Target, a UTRA domain-containing protein from the Burkholderia cepacia complex: MQIENGRGAFVTEKAVSYKIDKRTRSLESMVRSDHDMVVKMLKTARIEAEPDVARALGLTLGADVWILDSLSTIDKKPAISARHSFPADPFPYLGERYRKARSITATLKTYGVESTRKSMLISARLAELADLNLPKLNWPASVLCTESLYVDQEGQSVIHGVSRFAGERMELQFD

Starting design, a 63-residue minibinder: MTFEEFAEILMPLLLKIQKEYKLEEIKATVENPDPKDDDDYYATITWRKKDDEVVIKILKKFN

In silico complex, binder last:
Amino acid sequence: MQIENGRGAFVTEKAVSYKIDKRTRSLESMVRSDHDMVVKMLKTARIEAEPDVARALGLTLGADVWILDSLSTIDKKPAISARHSFPADPFPYLGERYRKARSITATLKTYGVESTRKSMLISARLAELADLNLPKLNWPASVLCTESLYVDQEGQSVIHGVSRFAGERMELQFD
Amino acid sequence: MTFEEFAEILMPLLLKIQKEYKLEEIKATVENPDPKDDDDYYATITWRKKDDEVVIKILKKFN
């Protein structure tokens, strides 16, 4: 016997449905074709990994990582702030190689590594004081944050990346 | 559509939703269970409004 009128107190939150357009270009593709994007290298250093970075990369606490901090401008205005972290031991002299190659992909190729994004956490939120390296935000402003983990051909974690995007600049890119 | 392309489309979409509905935050996780297969991924989207939580699951279409 099937019960047809079982009215459970099932409260579902509001569902939001959006059409995904596969013709929407990636940020890298759009910047290269439609906008003047410049990546400024802010810092390269070998430091002790923060605990969350060590966990993400499968390193012991206290292990060293390379960090590459960058600020990207789009049409001469700051738009993207990023930190990429790499295990230090497998990548000797990564900072020097990056400063020469100016490309993470090209740098990793010098070690025989091709990286693939394994996972990505994306959040859109209101800007906070911690977003100070995204100057000229129009308040109230939105910030898009990503946290990504990249793996090599054998599935080993090789990059932990955190990026923050100025939300006002992001809308202009896709409109 | 690859994992990378889907994730990059999702970024401006989440931002648009956050602005339109004036959310404090909306989040998504996108995972590629097999990094060698760029076309096999899924996403889970969550947002909060006053203690309520909306969960949307998006599975990649089959190639």

The site centres on the target strand running from Lys118 to Leu126, which pairs backbone to backbone with the binder's first strand. Alongside, the binder's helix sets Met11 against the target's Met120, Ile122, Leu144 and Thr146, and also reaches the target's Tyr18 and Ile20. All structures and binding changes described here come from computation, with nothing measured in the lab.

The binder bearing arginine in place of Pro12 and leucine in place of Asp51 is predicted to stick to the target about as well as the starting design, which stays the incumbent. In the helix, Pro12 only grazes the target's Met170, whereas arginine lies against the target's Leu172 and Phe174 and hydrogen-bonds to the backbone of Gln173. The pose shifts and the binder's Leu15 leaves the target's Met170, perhaps cancelling the gain. Loop position 51 has no lasting contact either way.

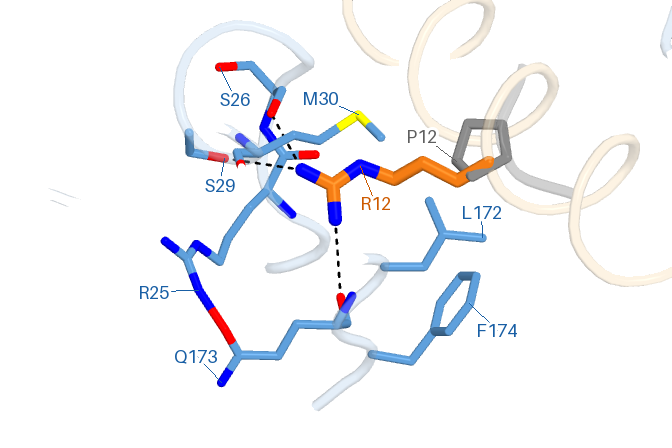
Arginine in place of Pro12 near the target's Leu172, Gln173 and Phe174, with the old side chain gray, the new one orange and target residues blue. Throughout, dashed lines are the polar contacts of just the one model drawn; the text follows the consensus of the predictions, so the two can differ.

Where aspartate goes in place of Tyr21 and glutamine in place of Val30, predicted affinity drops steeply. Tyr21, in the helix, only brushes the target's Lys14, while Val30 pairs with the backbone of the target's Met120. The mutant has no reliable pose, so it is only an inference that a polar side chain suits this stretch of strand poorly.

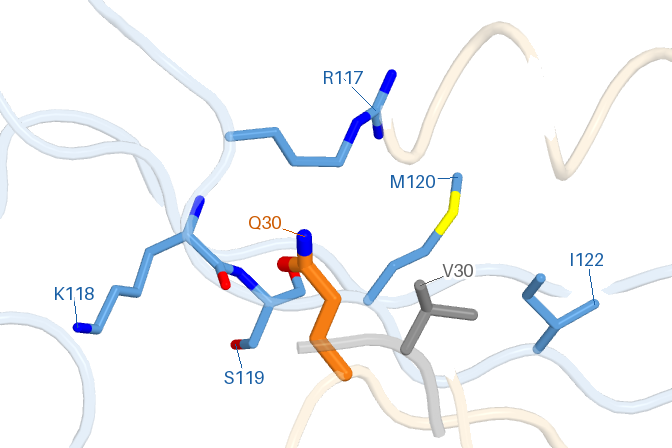
Glutamine in place of Val30 near the target's Ser119 and Met120, with the mutant laid onto the earlier pose.

The variant with glutamate in place of Gln18 and histidine in place of Trp47 is expected to bind less avidly than the incumbent, and cannot be placed with confidence. Helix residue Gln18 rests on the target's Ala124 and Arg125 and hydrogen-bonds to Ser142. Glutamate brings a charge and cannot donate a hydrogen bond. Trp47, in the second strand, makes no steady target contact but may support the fold.

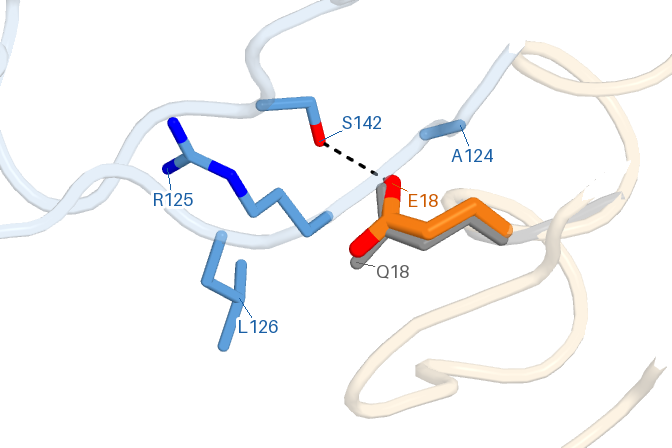
Glutamate in place of Gln18 beside the target's Ala124, Arg125 and Ser142.

The mutant with isoleucine in place of Met11 and lysine in place of Val54 looks like a step backward in the predictions. No dependable pose emerges, but shorter, branched isoleucine plausibly cannot follow flexible methionine in among the target's Met120, Ile122 and Leu144. Val54 is a loop residue without a steady target contact, though its mutation may contribute.

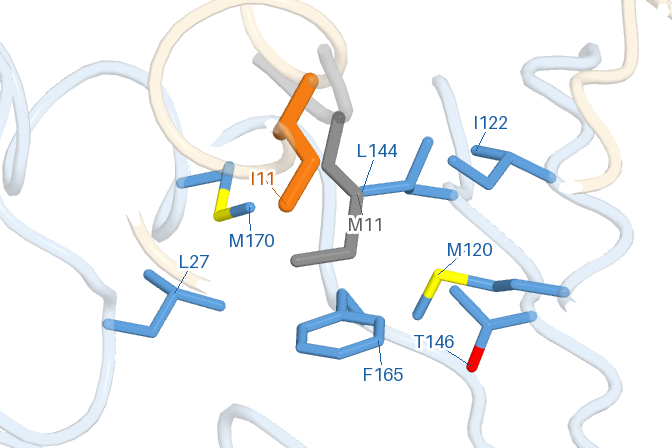
Isoleucine in place of Met11 among the target's Met120, Ile122 and Leu144, with the mutant laid onto the earlier pose.

The binder bearing tyrosine in place of both Leu10 and Asp52 is predicted to hold the target less well than the incumbent. Leu10 packs from the helix against the target's Ile122, where a large ring with a hydroxyl may not fit, while loop residue Asp52 has no regular partner on the target. The mutant's pose is too uncertain to confirm a clash.

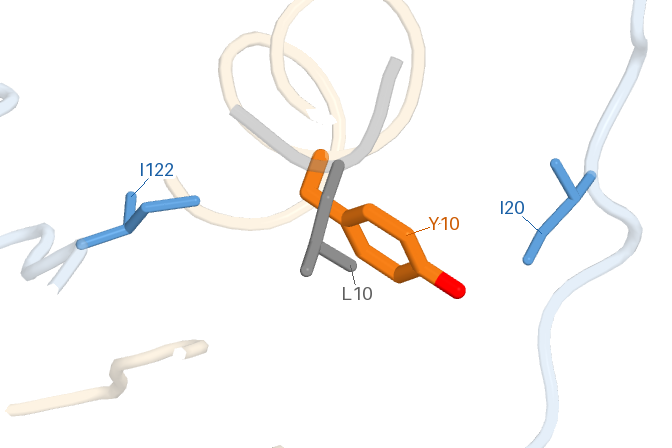
Tyrosine in place of Leu10 near the target's Ile20 and Ile122, with the mutant laid onto the earlier pose.

With tyrosine in place of Thr29 and isoleucine in place of Val30, computed affinity climbs sharply, and this mutant becomes the incumbent. Both sit in the first strand. Threonine hardly reaches the target's Met120 and Leu121, whereas tyrosine lies across the target's Ser119 and Leu121, and the binder's Glu31 now meets Ser119 too. Isoleucine keeps the backbone bond to Met120. Broader nonpolar cover over the paired strands is a likely reason, though neither mutation is tested alone.

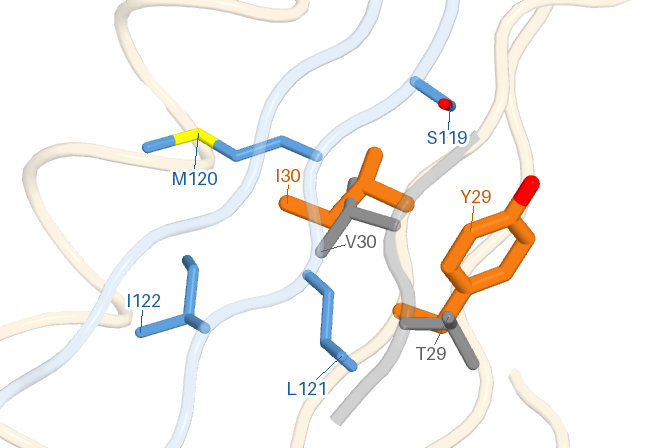
Tyrosine in place of Thr29 and isoleucine in place of Val30 along the target's Ser119 to Ile122.

The variant with glutamine in place of Leu14 and arginine in place of Lys16 is predicted to bind less avidly than the incumbent. In a shifted pose, position 14 trades packing on the target's Ile122 for a hydrogen bond to its backbone. Lys16 touches the target's Tyr18, Leu172 and Phe174, but arginine keeps only Phe174. The helix's lost nonpolar contact seems to outweigh the new bond.

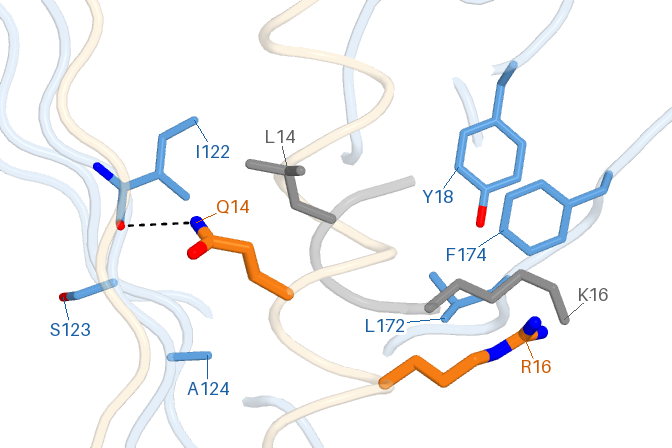
Glutamine in place of Leu14 and arginine in place of Lys16, with the target's Tyr18, Ile122, Leu172 and Phe174.

The mutant with proline in place of Leu13 and lysine in place of Glu25 looks like a long step backward in predicted binding. Leu13 sits against the target's Tyr18 and Ile20; proline loses both and may distort the helix. In the first strand, lysine gives up glutamate's contact with the target's Ser123 and puts a positive charge beside the target's Arg125. The pose moves, and either mutation could be responsible.

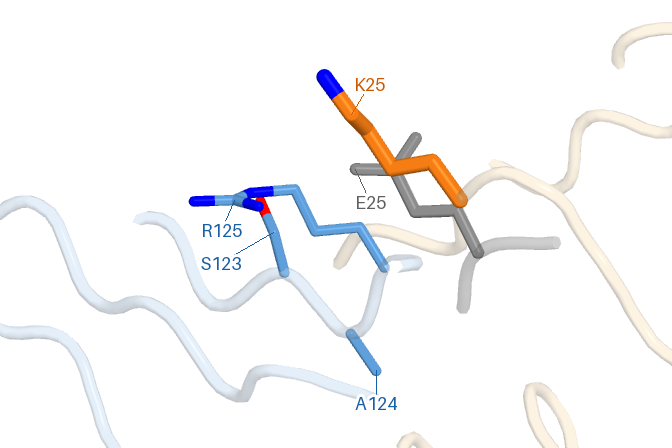
Lysine in place of Glu25 beside the target's Ser123, Ala124 and Arg125.

The binder bearing proline in place of Ile9 and phenylalanine in place of Leu23 is modelled as sticking less well than the incumbent. The pose shifts, and proline, a poor helix former, loses isoleucine's contact with the target's Ile20. Loop position 23 merely skims the target's Leu126 with either side chain, so position 9 is the likelier cause.

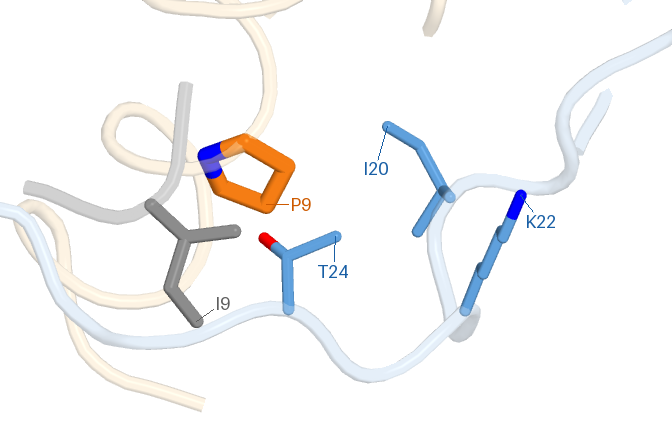
Proline in place of Ile9 near the target's Ile20, Lys22 and Thr24.

Where phenylalanine goes in place of Leu13 and aspartate in place of Glu53, predicted affinity is preserved, and the incumbent stays. In an altered pose, phenylalanine lets go of the target's Ile20 but still packs against Tyr18, which a nonpolar ring may do adequately. Neither acid at loop position 53 steadily touches the target.

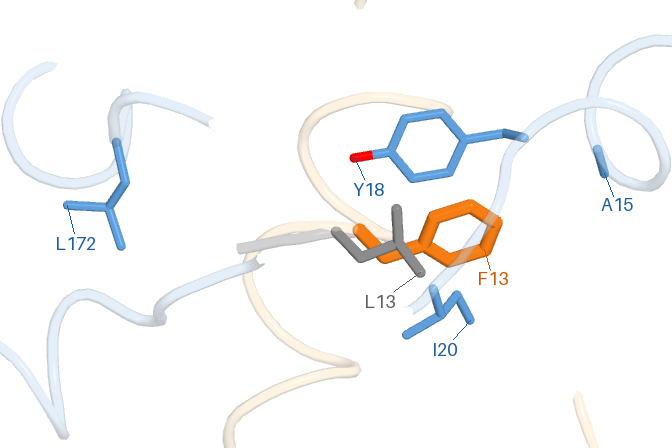
Phenylalanine in place of Leu13 near the target's Tyr18 and Ile20.

The variant with glutamine in place of Tyr21 and proline in place of Glu53 is expected to bind more avidly than the incumbent, and replaces it. Tyr21 has no steady contact, while glutamine rests on the target's Val16 and hydrogen-bonds to Tyr18. The pose adjusts, bringing the binder's Pro12 onto the target's Phe174. Proline at 53 makes no steady target contact but may stiffen its loop, so the credit cannot be divided.

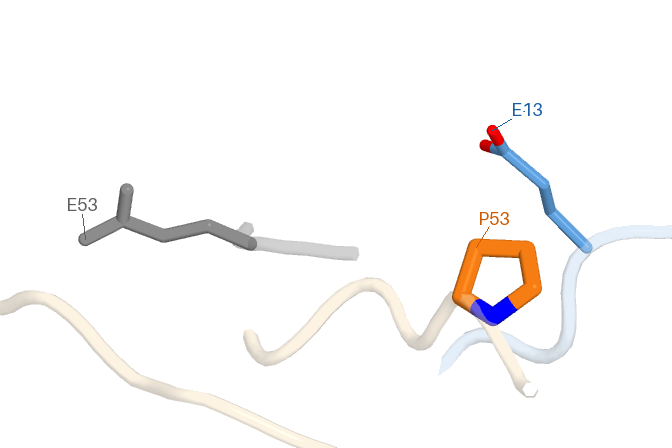
Proline in place of Glu53 near the target's Glu13, with the old binder laid onto the new pose.

The mutant with lysine in place of Ile9 and leucine in place of Lys61 looks far weaker than the incumbent in the predictions. Ile9 packs against the target's Ile20 and Thr24, and Lys61, in the third strand, pairs with the backbone of Ile20. Neither replacement holds a contact, and in the changed pose the binder's Leu13 and Ile17 also leave the target's Tyr18. A charge at position 9 plausibly unsettles this nonpolar patch.

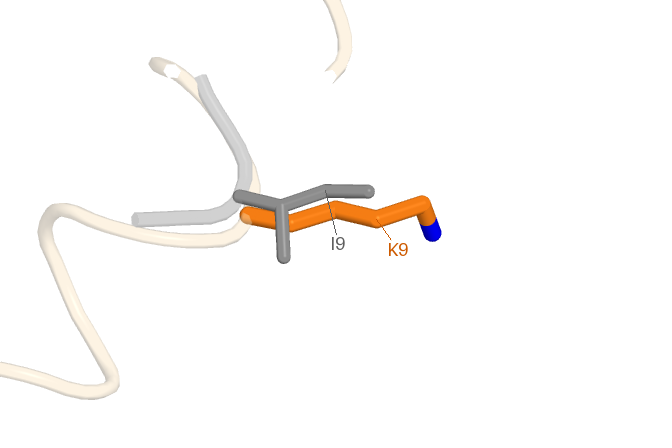
Lysine in place of Ile9, with the old binder laid onto the new pose and no target residue close enough to draw.

The binder bearing lysine in place of Pro12 and arginine in place of Lys19 is predicted to stick less well than the incumbent. Pro12 now touches the target's Ser26, Met170 and Phe174, and lysine retains only Phe174. Further along the helix, arginine keeps the salt bridge to the target's Glu171 but exchanges Ser142 for Gly167. The pose shifts and the binder's Gln21 loses its hydrogen bond. Since arginine at 12 was tolerated earlier, charge there is not a sufficient explanation.

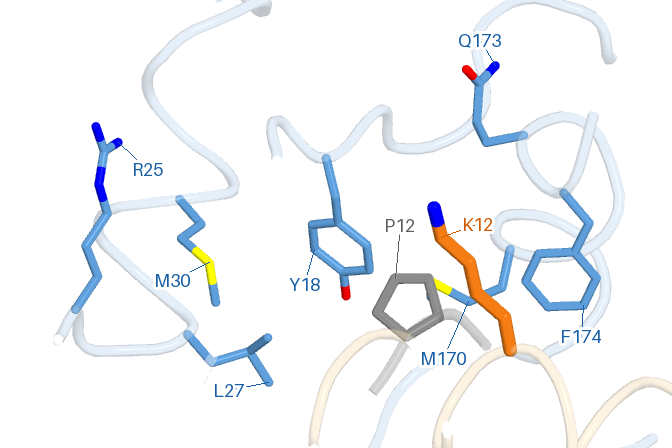
Lysine in place of Pro12 near the target's Leu27, Met170 and Phe174.

With valine in place of Ala28 and arginine in place of Tyr29, computed affinity slips. Valine keeps the backbone bond to the target's Ile122 and arginine still touches Leu121, but the pose moves and the binder's positions 29 and 31 both lose the target's Ser119. Arginine may cover this strand less well than a flat ring, or valine may crowd it.

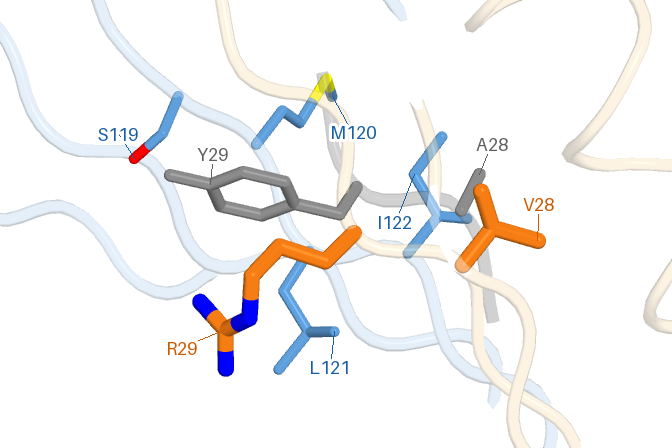
Valine in place of Ala28 and arginine in place of Tyr29 along the target's Ser119 to Ile122.

The variant with lysine in place of Glu8 and isoleucine in place of Val55 is expected to bind about as well as the incumbent, and is not carried forward. From the helix, lysine keeps the backbone bond to the target's Leu27 and forms a salt bridge with Glu28. In the third strand, isoleucine adds contact with the target's Val11. The binder's Pro12 loses the target's Phe174, which may offset these gains.

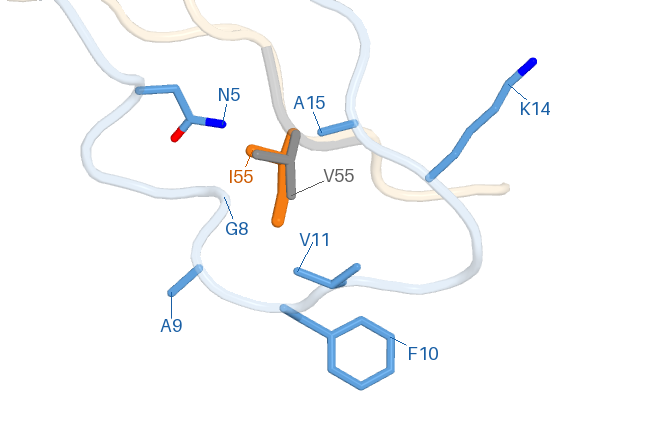
Isoleucine in place of Val55 near the target's Val11, Lys14 and Ala15.

The mutant with tryptophan in place of Leu13 and tyrosine in place of Glu20 looks like a major setback for predicted binding. Leu13 packs against the target's Tyr18 and Ile20, and the binder's Glu20 hydrogen-bonds to that same tyrosine. The pose changes, and neither new ring holds on to the target. Tryptophan may exceed the room that accommodates phenylalanine, though the lost hydrogen bond could matter too.

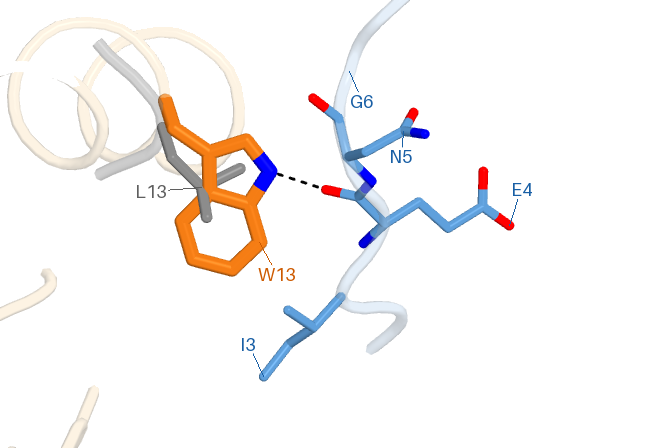
Tryptophan in place of Leu13 near the target's Ile3 to Gly6, with the old binder laid onto the new pose.

The binder bearing phenylalanine in place of Val55 and threonine in place of Ile56 is predicted to stick as well as the incumbent, which is retained. Position 55 loses the target's Ala15 and Val16, and position 56 loses the target's Tyr18, although the binder's Gln21 now packs against that ring. The contacts do not explain the tie, but this end of the third strand may contribute little.

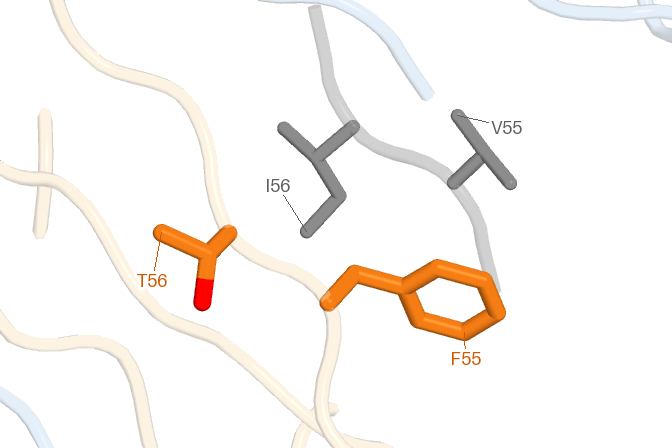
Phenylalanine in place of Val55 and threonine in place of Ile56, with the old binder laid onto the new pose and no target residue near enough to draw.

Where arginine goes in place of Leu13 and serine in place of Glu20, predicted affinity falls. Arginine hydrogen-bonds to the target's Thr24 instead of packing against Tyr18 and Ile20. In the shifted pose, the binder's positions 20 and 21 both lose their hydrogen bonds to the target's Tyr18. The new polar contact apparently cannot make up for releasing that residue.

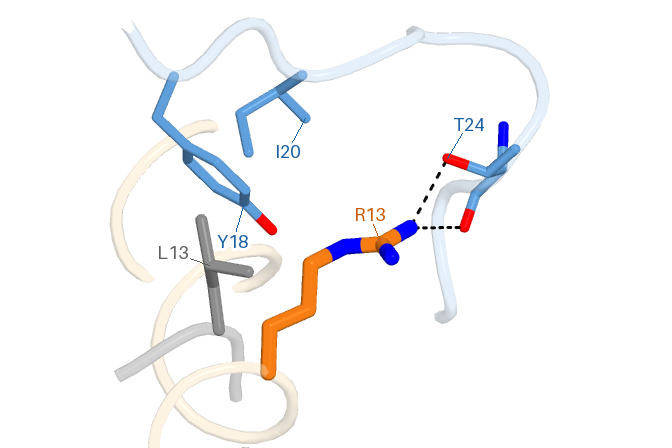
Arginine in place of Leu13 near the target's Tyr18, Ile20 and Thr24.

The variant with threonine in place of Ala7 and glycine in place of Ala28 is expected to bind less avidly than the incumbent. In the helix, threonine reaches the target's Met120, which alanine only grazes, but the binder's Phe3 leaves the target's Ser119 and Met120. Glycine keeps the backbone bond to the target's Ile122, yet its flexibility may loosen the strand, where the binder's Lys27 loses the target's Leu121.

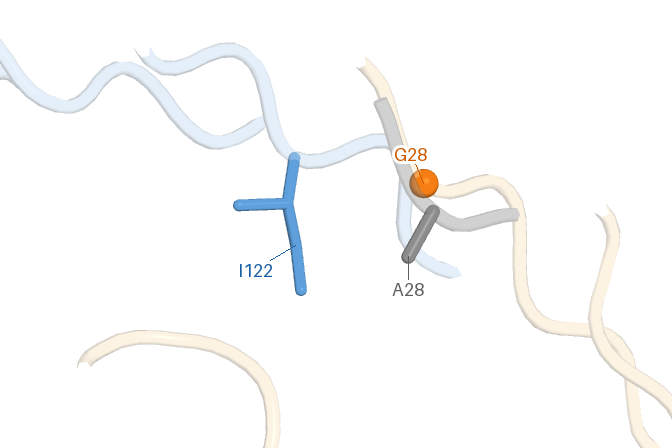
Glycine in place of Ala28 beside the target's Ile122.

The best design overall carries Gln21, Tyr29, Ile30 and Pro53. It has a confidently modelled interface and is predicted to bind far better than the starting design.

Final design: MTFEEFAEILMPLLLKIQKEQKLEEIKAYIENPDPKDDDDYYATITWRKKDDPVVIKILKKFN

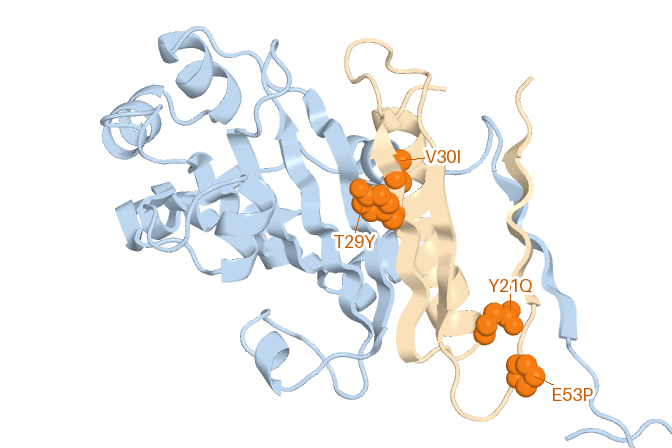
The final complex, with the target pale blue, the binder pale orange and side chains that differ from the start as orange spheres.

The predictions favor a binder that pairs with two target strands: its first strand with the target's Lys118 to Ala124, and its third with the target's Val16 to Ile20. Along the first, they favor alanine at binder position 28, tyrosine at 29 to cover the target's Ser119 and Leu121, and isoleucine at 30. In the helix they favor nonpolar side chains: Met11 reaching among the target's Met120, Ile122 and Leu144, Leu10 and Leu14 near Ile122, Ile9 on the target's Ile20, and leucine or phenylalanine at 13 against the target's Tyr18. Polar partners belong toward the helix's end, with the binder's Gln18 bonding to the target's Ser142, Lys19 pairing with the target's Glu171, and Glu20 and Gln21 bonding to the target's Tyr18.

The predictions disfavor proline or positive charge at binder positions 9 and 13, tryptophan at 13, glutamine at 14 or 30, and valine or glycine at 28, while positions 51, 55 and 56 appear tolerant. Because mutations always come in pairs, each of these preferences is an inference.